# Fitting a minibinder to the edge of a YEATS domain sheet

The edge of a β-sheet poses a mixed chemical problem: its backbone offers hydrogen bonds, while the side chains around it may be greasy or charged. Here that edge belonged to the YEATS domain of Arabidopsis thaliana transcription initiation factor TFIID subunit 14b. All structures and binding outcomes were computed, and none was tested by experiment.

Target sequence: KLKDIEISVPIVYGNVAFWLGKKASEYQSHKWAVYVRGATNEDISVVVKKVVFQLHSSFNSPTRVIEEPPFEVSESGWGEFEIAMTLHFHSDVCDKPLSLYHHLKLYPEDESGPLTMKKPVVVESYDEIVFPDPSESFLARVQNH

Starting minibinder, 78 residues: GEYFVLIFPSEYEDYAPELIEKAKKKFPGLEIREAAVSSKEELNEFRKNNPIEYLLKFSVEIDGKKLTVYGFTLSPEN

Residues belong to the binder unless marked as the target's. Initially, L55 and K57 in strand 3 paired with the backbone of target V130 and E128, while loop residue Y54 lay against a largely hydrophobic patch. Each step began from the working design, the best found so far.

## 1. R47K, E53K and T68P

These swaps neither helped nor hurt predicted binding and were dropped. In helix 2, K47 kept arginine's salt bridge to target E6 but left target P132. Loop residue K53 traded hydrogen bonds to the target backbone for a salt bridge with target D95, so gains may have balanced losses. Position 68 made no lasting contact.

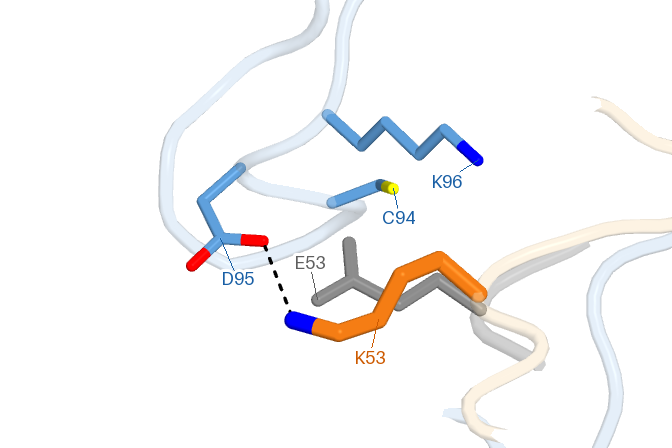
E53K beside target C94, D95 and K96, with the old side chain gray, the new one orange and target residues blue. In every panel, a dashed line is a polar contact in that particular model; the discussion ignores those that don't recur across predictions.

## 2. K48R and F58S

This pair brought a decline in predicted binding and was discarded. R48 in helix 2 reached target L2, and S58 in strand 3 hydrogen-bonded to target D127, which phenylalanine had only grazed. Losses elsewhere perhaps outweighed these gains: K26's hydrogen bond to target Y13 and K57's salt bridge to target E128.

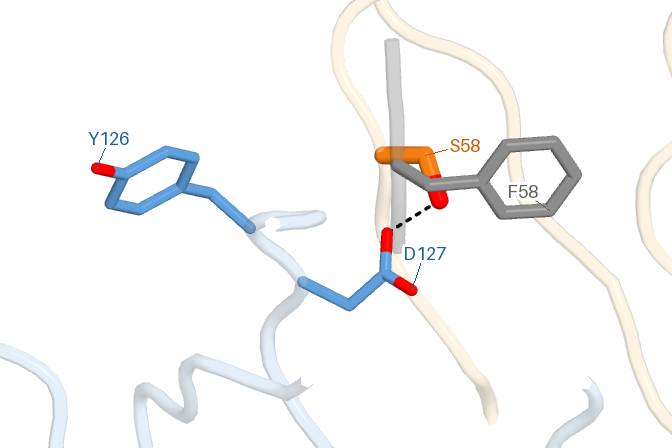
F58S beside target Y126 and D127.

## 3. V5I, A35V and L55I

Predicted binding held steady, and the working design stood. Positions 5 and 35 did not engage the target. I55 paired with target V130 just as leucine had, as expected for a bond made through the backbone.

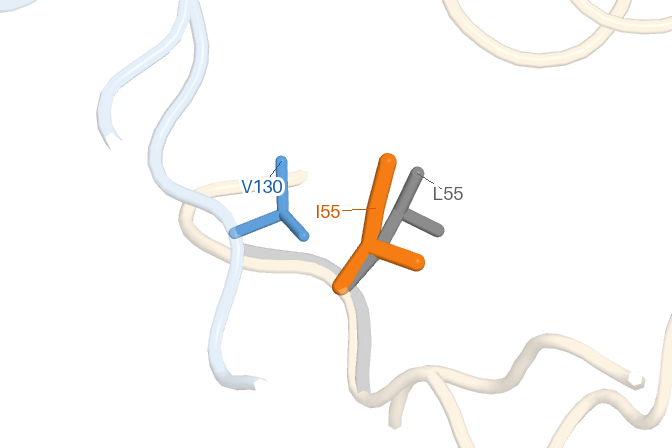
L55I beside target V130.

## 4. R47S and Y54W

With these swaps applied, predicted binding went up slightly, and both were kept. S47 gave up target E6 and P132. W54 lost tyrosine's contacts with target F89, C94 and I129, but stayed against target K96, P97, L98 and F131 and added a hydrogen bond to the target K96 backbone. L56 also reached target L100. These additions may explain the gain, although neither swap was tested alone.

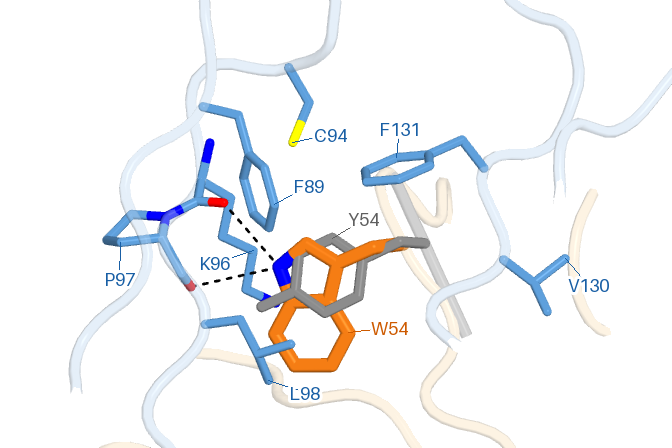
Y54W among target F89, K96, P97, L98 and F131.

## 5. P28L and L56K

This variant was predicted to be a far weaker binder and was rejected. Loop residue P28 had rested on target E82 and Y101, and L56 on target L100 and D127. The variant could not be placed reliably. Loosening the loop or putting a charge beside a target leucine were both plausible causes.

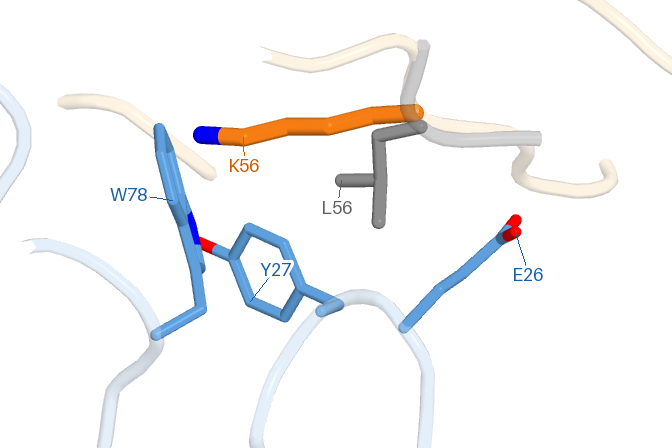
L56K, with the old binder laid onto the new pose, near target E26, Y27 and W78.

## 6. K26H, E53K and L56N

These swaps badly hurt predicted binding and were dropped. No dependable binding geometry emerged. K26 in helix 1 had hydrogen-bonded to target Y13 and formed a salt bridge with target D127, a role ill suited to shorter, mostly neutral histidine. As in step 5, making L56 polar was also suspect.

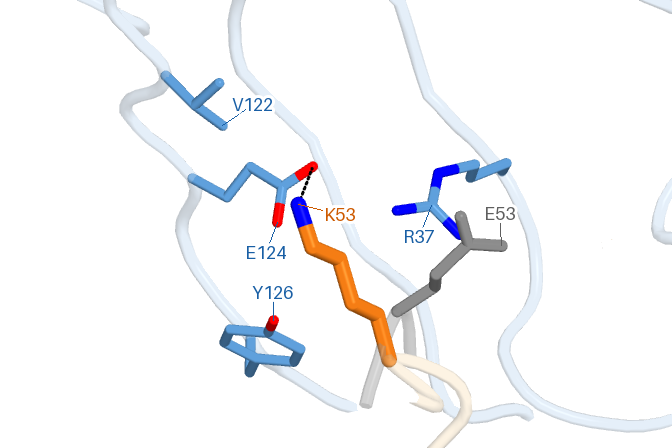
E53K, with the old binder laid onto the new pose, near target R37, V122, E124 and Y126.

## 7. E53Q, W54I and L74W

Introducing these swaps lowered predicted binding, so none was kept. I54 still covered the hydrophobic patch but lost tryptophan's hydrogen bonds to the backbone of target K96 and P97. Q53 also let go of target K96, which position 74 only brushed before and after. A looser hold on this target loop was a possible cause.

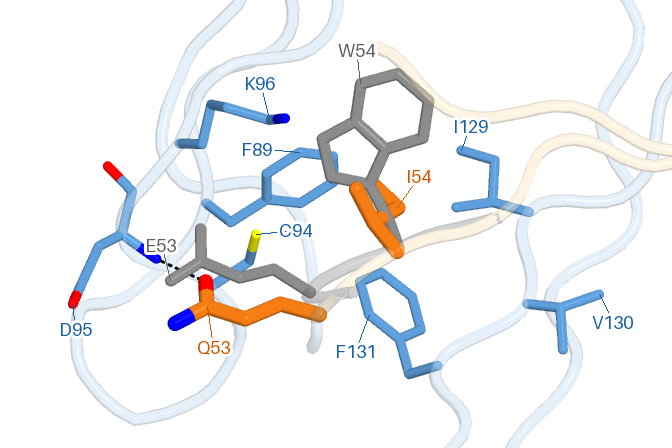
W54I and E53Q near target F89, C94, D95, K96 and F131.

## 8. P28N and T73K

Predicted binding deteriorated, and the pair was set aside. N28 retained target Y101 but lost target E82, and neighbouring F27 slipped off that tyrosine. In strand 4, K73 kept the backbone hydrogen bond to target K96 but lost the one from threonine's side chain. Either change could have been responsible.

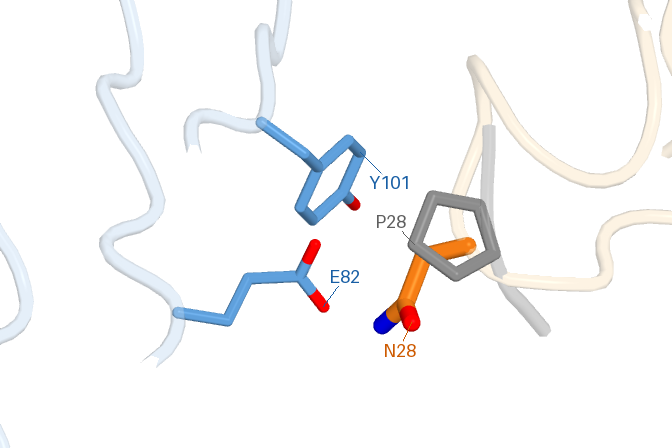
P28N beside target E82 and Y101.

## 9. E53N, W54Y and F58R

With these swaps, predicted binding fell sharply, and they were discarded. Positions 53 and 54 lost their hydrogen bonds to the target K96 backbone, and L56 left target L100. R58 formed a salt bridge with target D127 while K26 lost both target D127 and Y13, suggesting that arginine had displaced an existing partner.

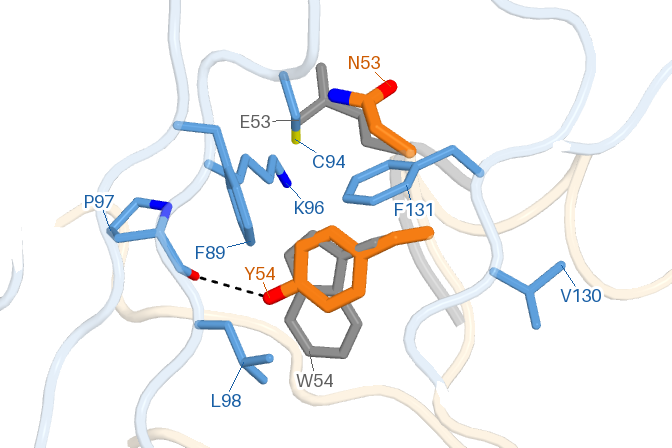
W54Y and E53N near target F89, C94, K96, P97 and F131.

## 10. S47T and P51E

This variant was the stronger predicted binder and became the working design. Neither position 47 in helix 2 nor loop position 51 touched the target consistently, before or after. E53 even lost its packing against target K96 and approached the like-charged target D95. The contacts did not explain the gain.

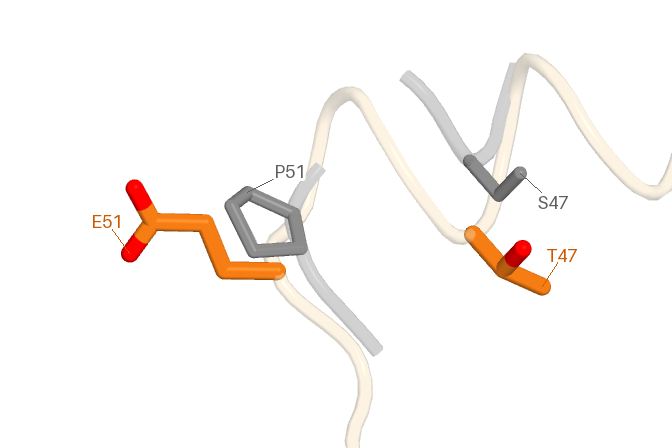
S47T and P51E, with no target residue close enough to be drawn.

## 11. F58H and T73W

This pair greatly hurt predicted binding and was rejected. H58 gained a hydrogen bond to target D127, while W73 exchanged threonine's hydrogen bonds for packing against target K96 and L98. P28 lost target E82, and E53 its bond to target K96. The bulky indole may have shifted the binder, though its effect was not isolated.

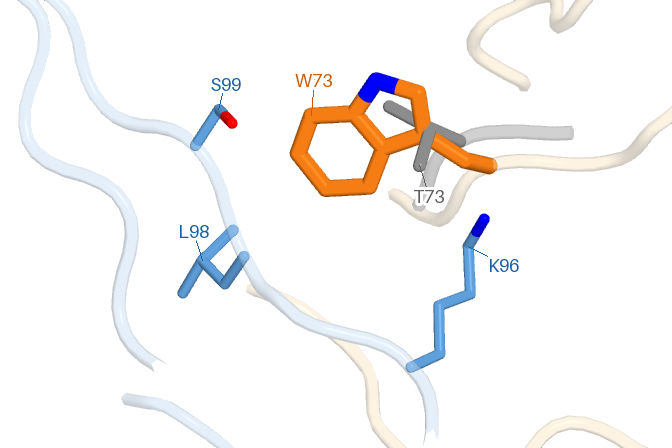
T73W beside target K96, L98 and S99.

## 12. E53N and W54Y

These swaps produced no real shift in predicted binding, so E53 and W54 stayed. Y54 gave up target K96 but regained target F89, C94 and I129, and N53 found new hydrogen-bond partners in target K1 and V93. T73's bonds to target K96 vanished without net cost. The result implicated F58R in step 9, although the working design had since changed.

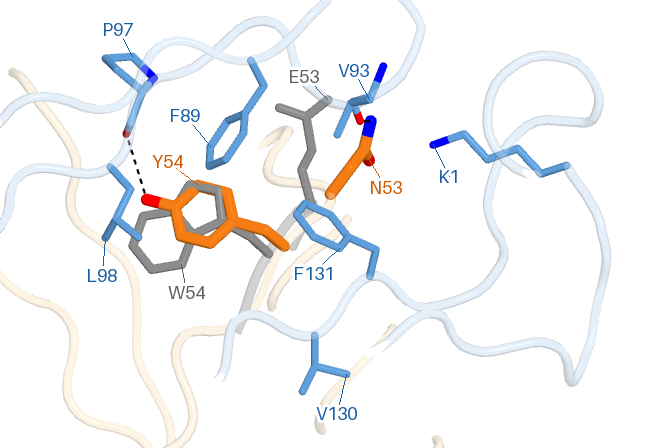
W54Y and E53N near target K1, F89, V93, P97 and F131.

## 13. L55K and K57N

Predicted binding deteriorated severely, and neither swap was kept. Backbone pairing survived, and K55 added a salt bridge to target E6, but K40 lost its own bridge to that glutamate. N57 hydrogen-bonded to target E128 instead of lying against it, and L56 lost target L100. Strand pairing apparently needed support from the surrounding side chains.

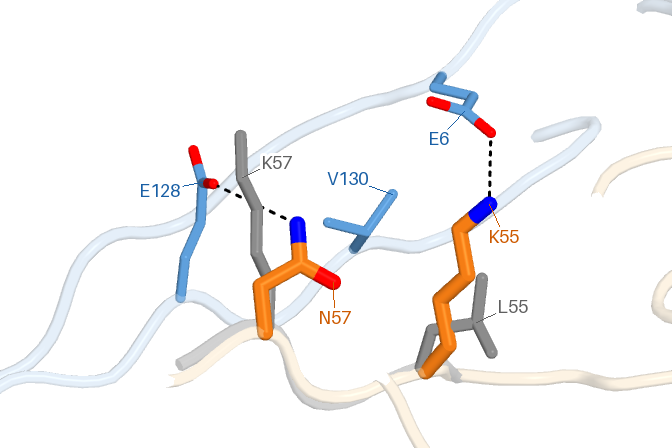
L55K and K57N beside target E6, E128 and V130.

## 14. L55P and L56P

With two prolines in strand 3, predicted binding dropped steeply, and the variant was discarded. No reliable complex was found. Proline lacks an amide hydrogen and fits β-strands poorly, so the swaps probably disrupted both L55's pairing with target V130 and L56's packing against target L100.

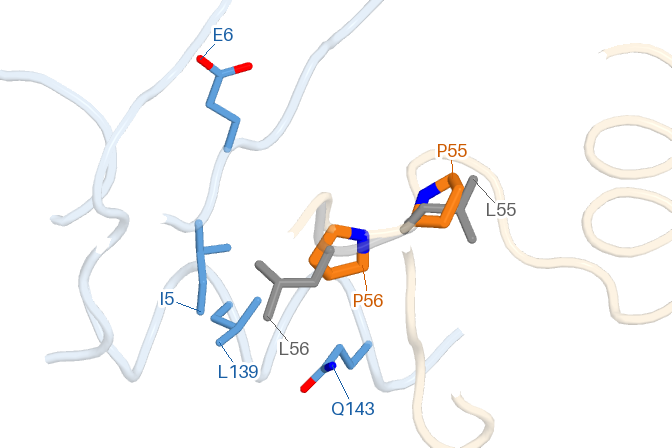
L55P and L56P, with the old binder laid onto the new pose, near target I5, E6, L139 and Q143.

## 15. L30Y, K48R and T73Q

This variant was a slightly stronger predicted binder, and all three swaps were carried forward. Loop residue Y30 packed against and hydrogen-bonded to target Y101, where leucine had made no lasting contact. R48 formed salt bridges with target D4 and D133, which lysine had only skimmed. Q73 left target K96 to bond with the target S99 backbone. Any of these could have contributed.

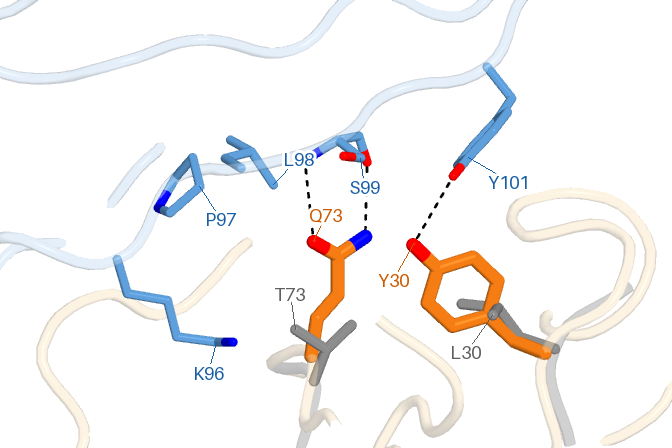
T73Q and L30Y near target K96, S99 and Y101.

## 16. V5L, F58S and S75N

These swaps neither helped nor hurt predicted binding and were not adopted. Positions 5 and 75 still had little or no target contact. S58 again bonded to target D127, and K26 again lost target Y13. With no net penalty here, serine's part in the decline of step 2 remained uncertain.

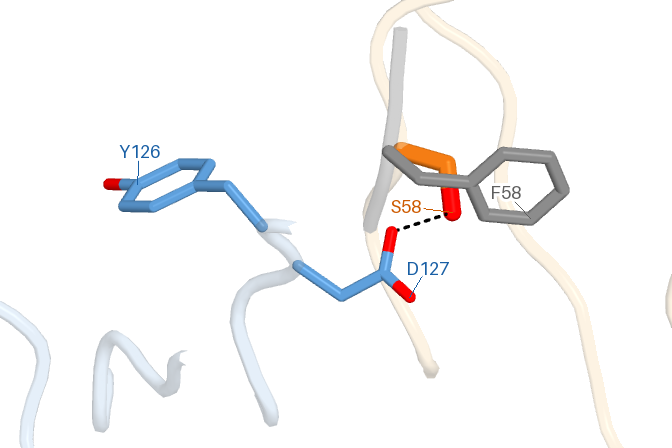
F58S next to target Y126 and D127.

## 17. Y30K and Q73I

This pair brought a decline in predicted binding and was dropped. K30 scarcely reached target Y101. I73, whose side chain cannot hydrogen-bond, left target S99 for target K96, and K57 lost its salt bridge to target E128. Losing the aromatic contact, the polar ones or both probably accounted for the decline.

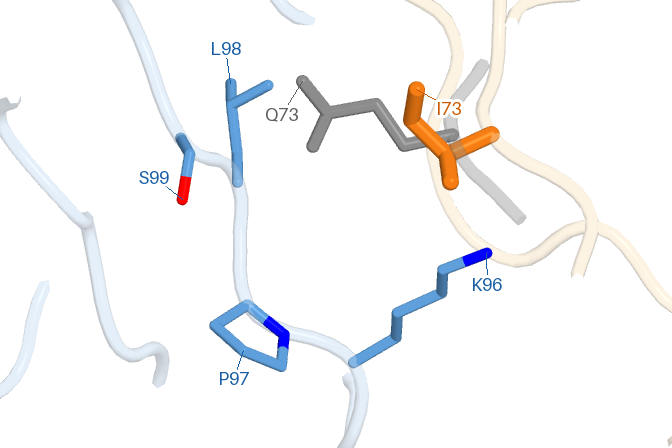
Q73I near target K96, P97, L98 and S99.

## The final design and what the target wants

The best design came from step 15. It carried L30Y, R47T, K48R, P51E, Y54W and T73Q, had a confidently modelled interface, and was predicted to bind far better than the start.

Final sequence: GEYFVLIFPSEYEDYAPELIEKAKKKFPGYEIREAAVSSKEELNEFTRNNEIEWLLKFSVEIDGKKLTVYGFQLSPEN

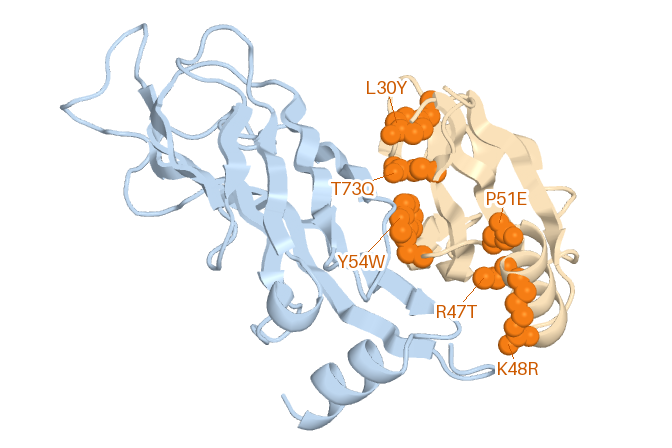
The final complex, with the target pale blue, the binder pale orange and side chains that differ from the start as orange spheres.

The predictions favored an intact strand at binder positions 55 to 57, paired with target V130 and E128. Position 55 accepted leucine or isoleucine, hydrophobic L56 met target L100, and long, positive K57 complemented target E128. An aromatic residue at 54, tryptophan or tyrosine, suited the patch around target L98 and F131.

Around this core, the predictions favored rings at binder positions 27, 28 and 30 against target Y101, and a neutral hydrogen-bonding side chain at 73. Positive charges matched the target's acids: K26 with target D127, K40 with target E6, and R48 with target D4 and D133. T47 and E51 helped together for unclear reasons, although T47 rested on target P132 in the final model.

The predictions disfavored variants with prolines in the pairing strand, a polar residue at 56, lysine at 55 with asparagine at 57, arginine or histidine at 58, or lysine, tryptophan or isoleucine at 73. Because swaps came in groups, blame for any single one remained an inference. New salt bridges deserved particular caution when they took a target residue from an existing partner.